# A nanobody against a carrier domain-containing protein

The target is a carrier domain-containing protein, possibly just one domain of it.

Target sequence: MPENAELRKVADFLATQPAAAEVTYDDLTRAKTREELGISSLNMILILVNYLKEHTGGTVALKPEWVSRLNDVEGILSVFREIDRESRTAASA

Starting nanobody, numbered sequentially along the chain: QVQLQESGGGLVQPGGSLRLSCAASGTIASIRRIGWYRQAPGKERELVASISSRGRTGYAESVEGRFTISRDNVKNTLYLQMNSLKPEDTAMYYCRDVFADSWGQGTQVTVSS

In silico complex, binder last:
């Protein structure tokens, strides 16, 4: 099966984060919940804040509705996808 | 393939404590991530505590500060120390390699109101 590029991107970013450094691409394909990745809710929020800072230069602010979506892996991926989309829209303005 | 056997469940009053044990038939240290799930009547199974092979723990918010997971690689045993038990903790508890396909028979924890 070819690797999912979106999952690979998230896995590569998580590998740079101390609270998620042992999480692998394979873990992201198999886990259903954030807890199964071993990431606390606080640490997941911090990871998201770091992603916003690094990938948008801080131009995209954390949205409260993203926080409620961080309890399962599909929600986490959807938030990363949304940030990426908003970053591209802002750049092309 | 490591087989896991849960024990230590029982009846306890609110505010009480229990320690669950999970004995492994093989080398527990080879399991990258192992944890305790629970299933209350009418609810889906949920992971309440996990520990990685590197010792990094994780907890569901509902049990954080009250439950402690630990792993003894010499004894090949996983533990769940449950303190300040509440009626809401009543469930069948399962220990499991997080990525395994199968479940054990579990151990019942009942917290009487």
């Amino acid at each position: 099966m070819p690797e999912n590029a979106e999952l690979r991107k998230v896995a590569d970013f998580l590998a740079t984060q101390p609270a998620a450094a042992e999480v692998t691409y394979d873990d992201l394909t198999r886990a259903k919940t954030r807890e199964e990745l071993g990431i606390s809710s606080l640490n997941m929020i911090l990871i998201l804040v770091n992603y916003l800072k690094e990938h948008t230069g801080g131009t995209v602010a954390l949205k409260p509705e993203w926080v409620s979506r961080l309890n399962d892996v599909e929600g986490i991926l959807s938030v990363f996808r949304e940030i990426d989309r908003e970053s591209r829209t802002a750049a092309s303005a | 393939q490591v087989q896991l056997q849960e024990s230590g469940g029982g009846l306890v009053q609110p505010g009480g404590s229990l320690r669950l044990s999970c004995a492994a038939s093989g080398t527990i240290a080879s399991i990258r991530r192992i944890g305790w799930y629970r299933q209350a009547p009418g609810k889906e199974r949920e992971l309440v505590a996990s520990i990685s092979s590197r010792g990094r723990t994780g907890y569901a918010e509902s049990v954080e500060g009250r439950f402690t997971i630990s792993r003894d690689n010499v004894k090949n045993t996983l533990y769940l120390q449950m303190n300040s038990l509440k009626p809401e903790d009543t469930a069948m508890y399962y220990c499991r390699d997080v990525f395994a396909d199968s479940w054990g028979q579990g151990t019942q924890v009942t917290v009487s109101s």

All structures here are modeled, so every effect on binding is a prediction rather than a measurement.

## The CDR2 loop

Should S52T go into the starting design? No; it is predicted to weaken binding. The binder's Ser52 hydrogen-bonds to the target's Glu22, but with threonine the model cannot place the binder reliably. Threonine keeps the hydroxyl and adds only a methyl group, so the contacts offer no clear explanation.

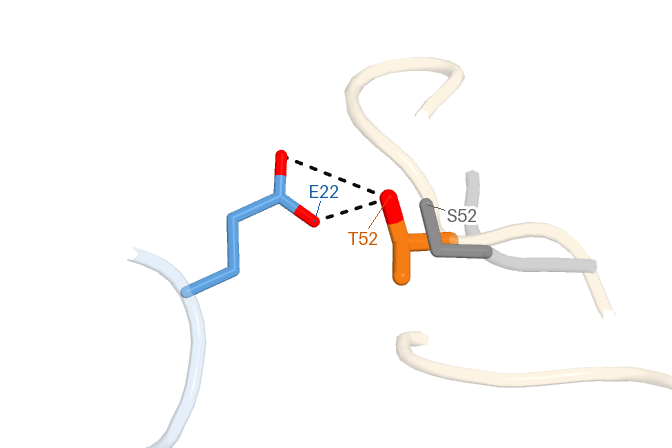
S52T beside the target's Glu22, with the old side chain gray, the new one orange and target residues blue. Throughout, dashed lines are the polar contacts of just the one model drawn; the text goes by what most predictions agree on, which may be fewer bonds.

What does R56S/G58F do to affinity for the target? It raises predicted affinity, and this becomes the working design. The binder's Arg56 forms a salt bridge with the target's Glu22 and hydrogen-bonds to the backbone of Ala19, Leu37 and Gly38, whereas Ser56 only grazes Glu22. Gly58 has no lasting contact, but Phe58 lies against the target's Glu35, Gly38 and Ile39. The binder's Tyr37 and Leu47 lose their contacts with the target's Glu36. The surface covered by the new ring may outweigh these losses, though neither replacement is tested alone.

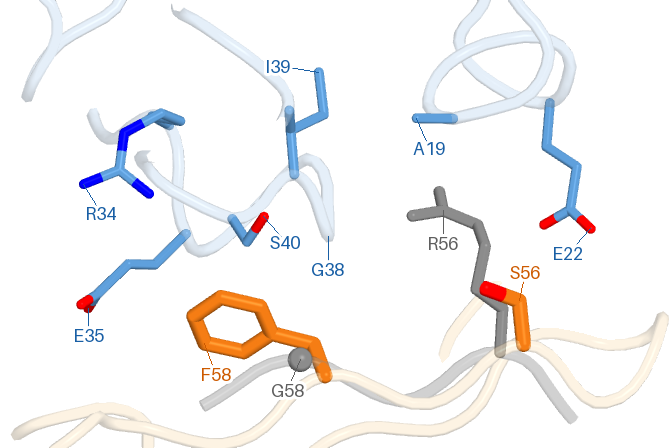
R56S/G58F with the target's Ala19, Glu22, Glu35, Gly38 and Ile39.

Does F58Y impair binding? Yes, binding is expected to suffer, and the working design keeps Phe58. Phenylalanine rests against the target's Glu35, Gly38 and Ile39, while the tyrosine design finds no dependable pose. The added hydroxyl may lack room or a hydrogen-bonding partner there.

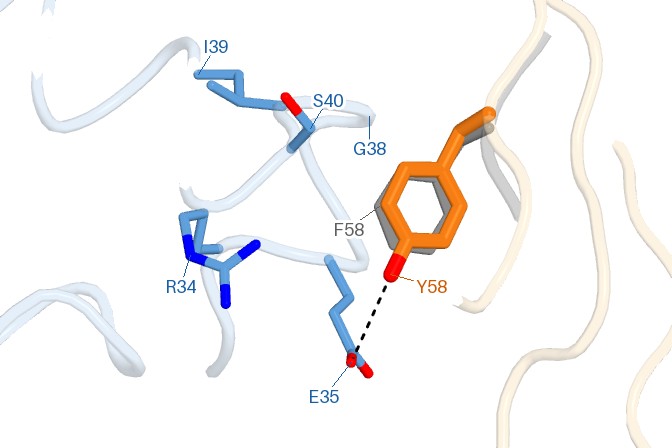
F58Y near the target's Glu35, Gly38 and Ile39.

## CDR3 and CDR2

Should A100D be carried forward? No; it seems to undermine predicted binding. Neither alanine nor aspartate at this CDR3 position touches the target consistently, so direct contacts do not explain the result. An extra negative charge could be unwelcome near such an acidic target surface.

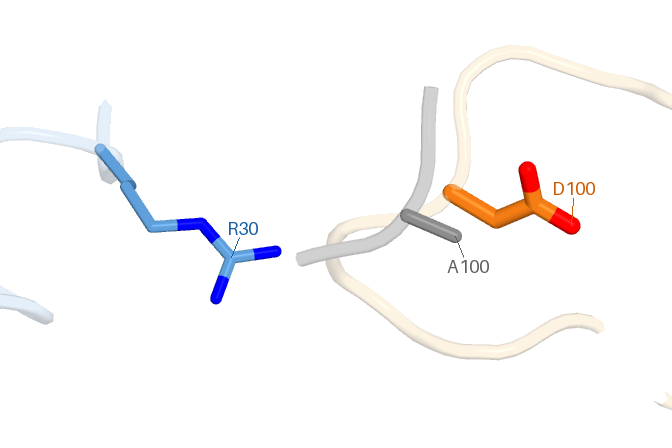
A100D with the target's Arg30.

How does S56V/F58E change affinity? It lowers predicted affinity sharply, and the pair is dropped. The binder's Ser56 brushes the target's Glu22 and Phe58 covers Glu35, Gly38 and Ile39, but the new design has no trustworthy placement. Trading the ring for a carboxylate beside the target's Glu35 plausibly costs packing and adds repulsion. Valine, which removes a hydroxyl near Glu22, may share the blame.

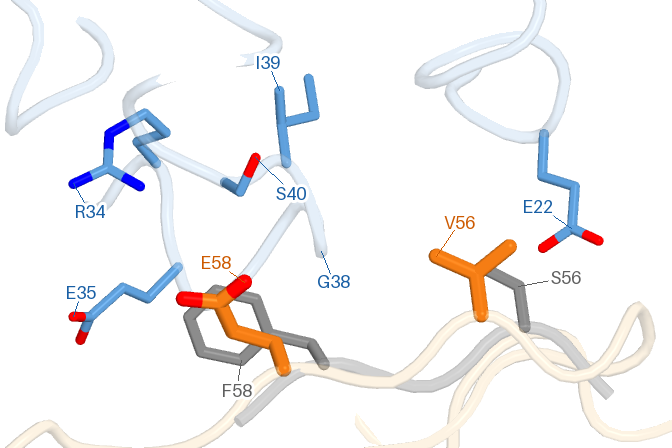
S56V/F58E with the target's Glu22, Glu35, Gly38 and Ile39.

Is binding impaired by S52F/F99I? Yes, severely in the prediction, so neither replacement stays. The binder's Ser52 hydrogen-bonds to the target's Glu22. In CDR3, Phe99 sits against the target's Asp27, Arg30 and Ala31, and its backbone hydrogen-bonds to Arg30. No reliable complex emerges after the change. Phenylalanine at 52 cannot supply serine's hydrogen bond, and isoleucine at 99 offers a different shape from the ring; either could matter.

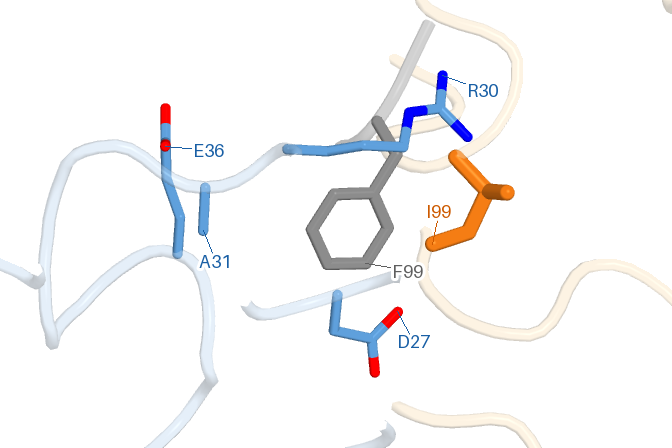
F99I, laid onto the earlier design's pose, with the target's Asp27, Arg30, Ala31 and Glu36.

Should V98F/F99Y join the working design? No; it is predicted to weaken binding greatly. The binder's Val98 nestles against the target's Glu36, next to Phe99 on Asp27, Arg30 and Ala31. With both enlarged, the model settles on no convincing arrangement. Crowding is a possible cause, but this design alone cannot say at which position.

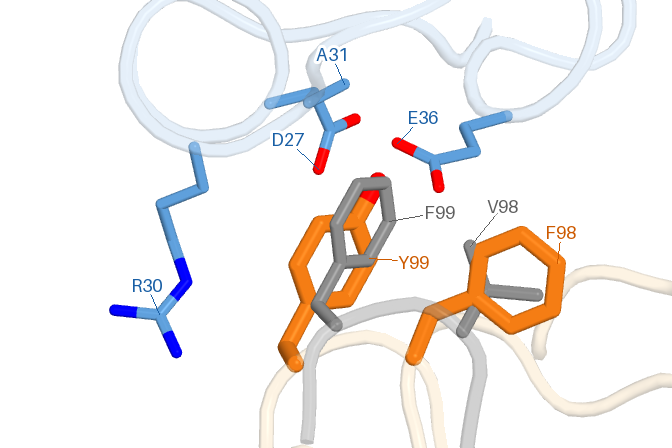
V98F/F99Y with the target's Asp27, Arg30, Ala31 and Glu36.

What does V98I/F99Y do to affinity? It raises predicted affinity, and both replacements enter the working design. Ile98 keeps valine's contact with the target's Glu36. Tyr99 still lies against the target's Asp27 and Arg30, gives up the Ala31 contact and the hydrogen bond to Arg30, and hydrogen-bonds to the backbone of Glu36. That glutamate also gains a hydrogen bond from the binder's Tyr37 and a salt bridge with its Arg96.

This design differs from the previous one only at 98, which points to phenylalanine as the problem there. How the gain divides between Ile98 and Tyr99 remains open.

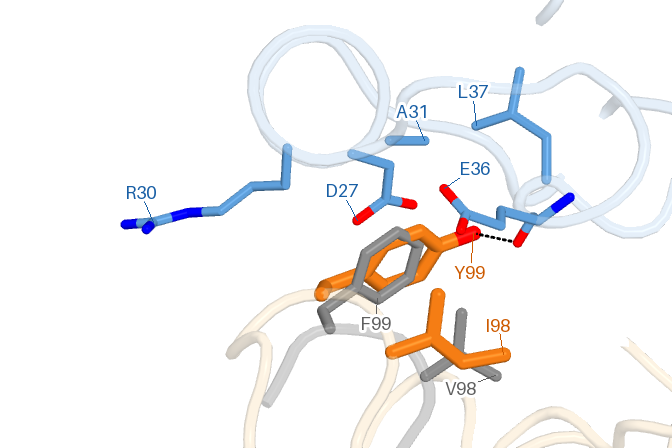
V98I/F99Y with the target's Asp27, Arg30, Ala31, Glu36 and Leu37.

## Around the target's Glu22

Does R54F impair binding? Yes, modeled binding weakens, and Arg54 stays. Both side chains at this CDR2 position lean on the target's Glu22, but phenylalanine has no positive charge to complement it. Farther away, the binder's Arg96 and Tyr99 lose their bonds to the target's Glu36, and Tyr99 trades packing against Asp27 for a hydrogen bond to it. Either the missing charge or this rearrangement could account for the decline.

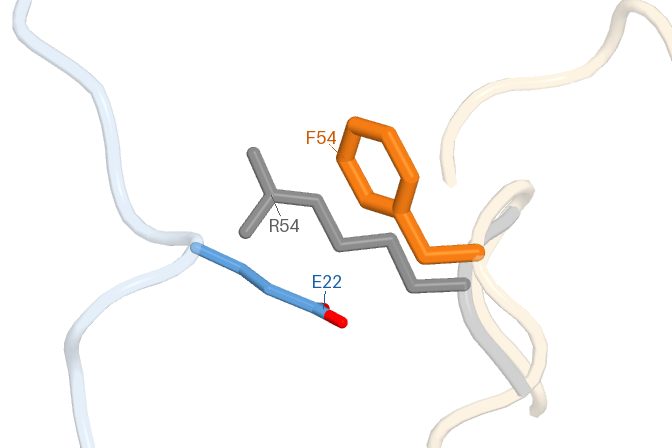
R54F beside the target's Glu22.

Should S52T go into the working design as it now stands? Yes; it is predicted to boost binding and is carried forward. Thr52 keeps serine's hydrogen bond to the target's Glu22 and adds packing against it. The binder's Arg33, in CDR1, exchanges its salt bridge with Glu22 for hydrogen bonds to the backbone of the target's Glu36 and Leu37.

The same replacement lowered predicted binding in the starting design. The intervening changes at 56, 58, 98 and 99 may position the loop so that the extra methyl becomes useful. A replacement's value can depend on the rest of the binder.

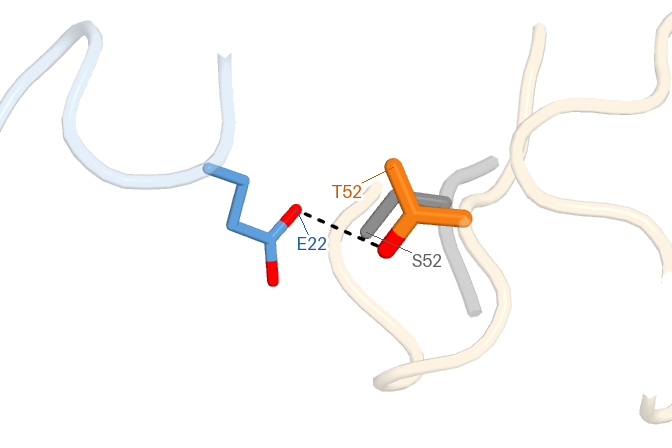
S52T beside the target's Glu22.

What effect does S30G/S56R have on affinity? It lowers predicted affinity, so the working design is unchanged. The binder's position 30, in CDR1, makes no sustained contact as serine or glycine. Ser56 by now hydrogen-bonds to the target's Glu22. Arg56 instead lies along Ala19 and Glu22 and hydrogen-bonds to the backbone of Pro18, without regaining its original salt bridge. The short polar residue may fit better, although glycine could also loosen CDR1.

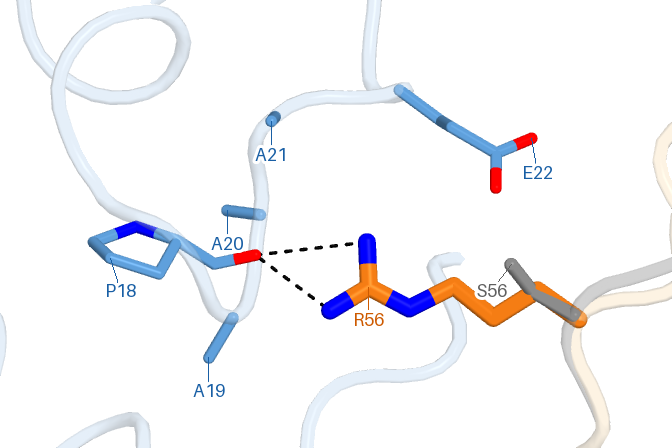
S56R with the target's stretch from Pro18 to Glu22.

## The loops facing the target's Asp27, Glu35 and Glu36

Does R33Y/Y99K impair binding? Yes, the predicted loss is large, and the pair is set aside. The binder's Arg33 hydrogen-bonds to the backbone of the target's Glu36 and Leu37, while Tyr99 bonds to the Glu36 backbone and rests on Asp27 and Arg30. The altered binder cannot be placed with confidence. Tyrosine lacks arginine's charge and its several hydrogen-bond donors, and lysine brings a positive charge near the target's Arg30, so both are suspects.

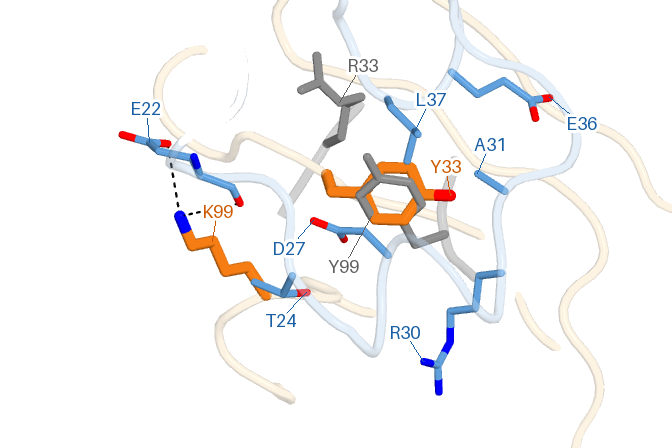
R33Y/Y99K with the target's Glu22, Asp27, Arg30, Glu36 and Leu37.

Should Y99L be adopted? It is optional; predicted binding is about the same, and the working design retains Tyr99. Leucine preserves the packing against the target's Asp27 and Arg30. It loses tyrosine's hydrogen bond to Glu36, but its backbone bonds to Arg30. In CDR1, the binder's Arg32 shifts from the target's Glu22 backbone to Thr24. The binder's Arg33 leaves the Glu36 backbone for that of Glu22 and gains a salt bridge with Asp27. These exchanges appear to balance, suggesting that position 99 does not require a ring.

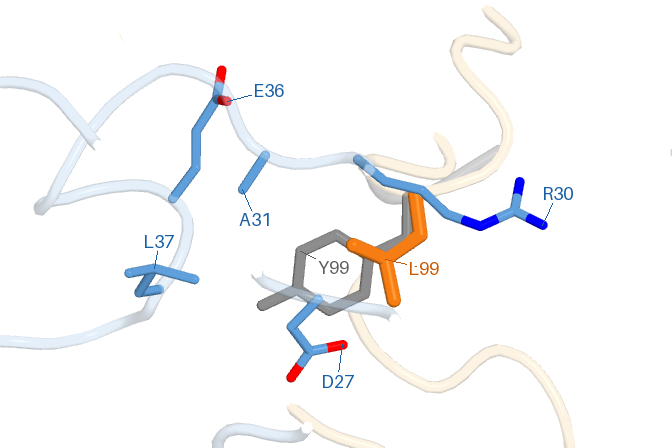
Y99L with the target's Asp27, Arg30, Ala31, Glu36 and Leu37.

What does F58I/R96K do to affinity? It cuts predicted affinity steeply, and neither replacement is kept. In the working design, Phe58 covers the target's Glu35 and Gly38, and Arg96 forms a salt bridge with Glu36. The new design yields no credible pose. Both changes look conservative, but isoleucine lacks a flat face to lay over a glycine, and lysine keeps the charge without arginine's forked hydrogen-bonding geometry. Their effects cannot be separated here.

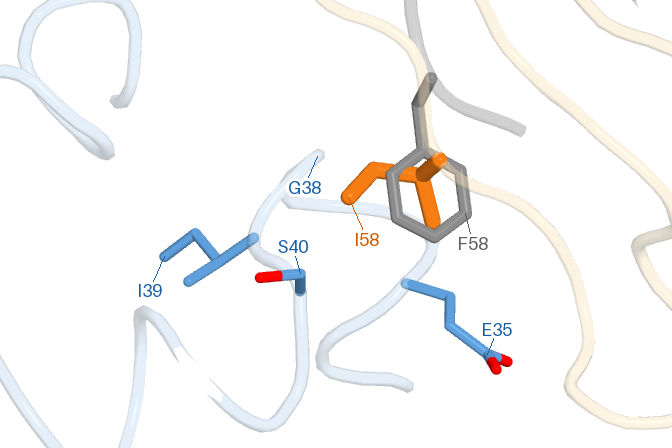
F58I with the target's Glu35, Gly38, Ile39 and Ser40.

Is binding impaired by R32S/R33Y? Yes, it is expected to fall heavily, so both arginines remain. The binder's Arg32 forms a salt bridge with the target's Asp27 and hydrogen-bonds to the Glu22 backbone, while Arg33 holds the backbone of Glu36 and Leu37. Without them, the binder's position is uncertain. Stripping positive charge from a loop that faces acidic residues is a likely cause. Both designs containing R33Y fare very poorly in the predictions, but each carries another replacement too.

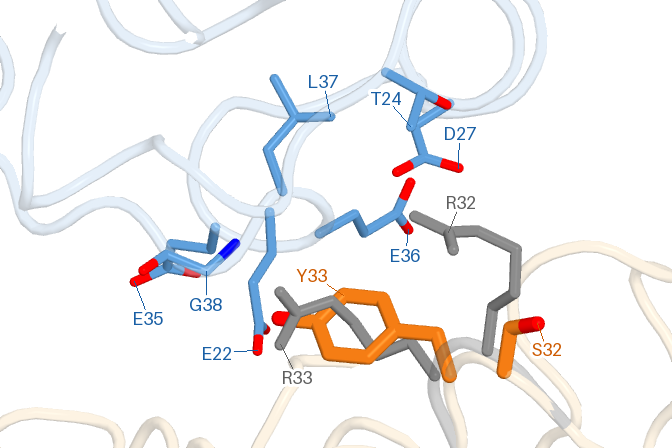
R32S/R33Y, laid onto the earlier design's pose, with the target's Glu22, Asp27, Glu36 and Leu37.

Should S56Y/Y99R go forward? No; it seems to undermine predicted binding badly. Tyr56 presses against the target's Glu22 without serine's hydrogen bond, and the binder's Thr52 loses its bond to Glu22 as well. Arg99 still touches the target's Arg30 and forms a salt bridge with Asp26, but gives up tyrosine's contacts with Asp27 and Glu36. The binder's Arg33 also releases the Glu36 backbone, while its Tyr37 and Leu47 gain packing against that residue. The new contacts apparently cannot make up for the lost hydrogen bonds.

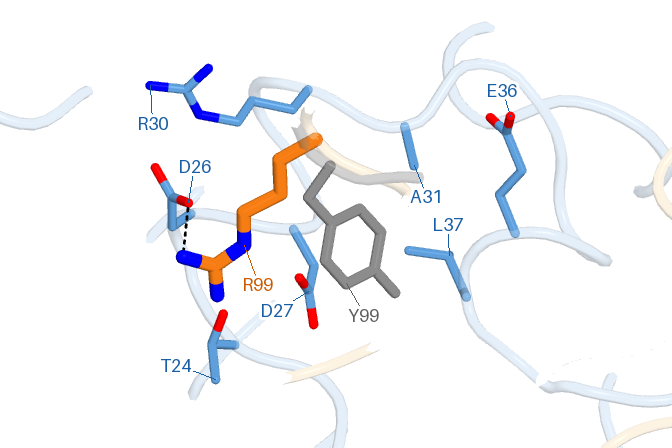
Y99R with the target's Asp26, Asp27, Arg30 and Glu36.

How does I98Y affect affinity? It lowers predicted affinity by a wide margin, and Ile98 stays. Tyrosine touches the target's Glu36 as isoleucine does, but the binder's Arg96 loses its salt bridge there. The binder's Arg33 moves from the backbone of the target's Glu36 and Leu37 toward Glu22 and Asp27. Together with the phenylalanine result, this suggests that a ring at 98 is too bulky for the polar network around Glu36.

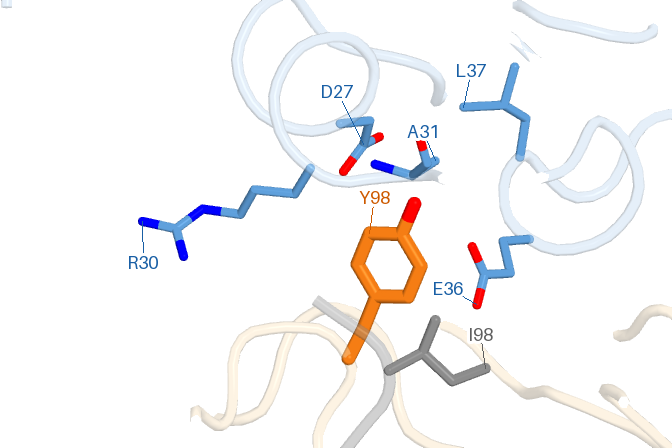
I98Y with the target's Asp27, Arg30, Glu36 and Leu37.

Does S56T/I98N impair binding? Yes, predicted binding declines, and the working design stands. Thr56 keeps serine's hydrogen bond to the target's Glu22, but Asn98 makes only glancing contact with Glu36, where isoleucine sits snugly. The binder's Arg33, Arg96 and Tyr99 all lose their bonds to Glu36. Arg33 turns to the target's Glu22 and Asp27, and the binder's Glu61 gains a hydrogen bond to the target's Ser41. The pattern suggests lost nonpolar support at 98, though threonine's share is untested.

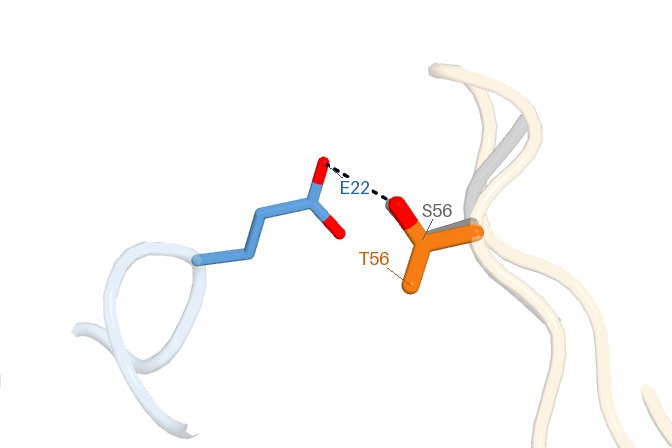
S56T beside the target's Glu22.

## The interface as a whole

The best design carries S52T/R56S/G58F/V98I/F99Y. It is predicted to bind far better than the starting nanobody, with moderate confidence in the modeled interface.

Its sequence: QVQLQESGGGLVQPGGSLRLSCAASGTIASIRRIGWYRQAPGKERELVASITSRGSTFYAESVEGRFTISRDNVKNTLYLQMNSLKPEDTAMYYCRDIYADSWGQGTQVTVSS

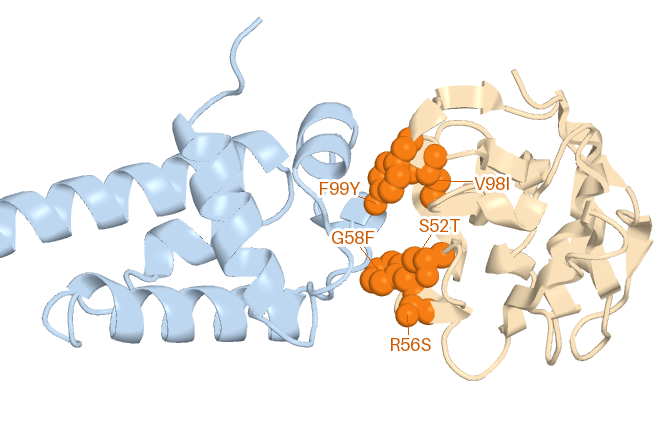
The whole final complex, with the target pale blue, the binder pale orange and side chains that differ from the start as orange spheres.

The predictions favor a binder that meets the target's acidic Glu22, Asp27 and Glu36 with positive charges and hydrogen-bond donors, supported by closely fitting nonpolar side chains.

At the target's Glu22, they favor small hydroxyl-bearing residues at binder positions 52 and 56, with Arg54 alongside. Threonine is preferred at 52 only once the other replacements are present. At the target's Glu35 and Gly38, they favor phenylalanine at 58, next to the framework's Leu47.

Around the target's Glu36, they favor keeping the binder's Arg33, Tyr37 and Arg96, with a medium-sized aliphatic residue such as isoleucine at 98. At the target's Asp27, they favor keeping the binder's Arg32 for its salt bridge. Position 99 packs against Asp27 and Arg30, where tyrosine and leucine serve about equally.

The predictions argue against a ring at 98, tyrosine at 58, phenylalanine at 54 and aspartate at 100. With less certainty, because these replacements come in pairs, they also discourage bulk at 52 or 56, glutamate or isoleucine at 58, asparagine at 98, a positive charge at 99 and removal of the arginines at 32, 33 or 96.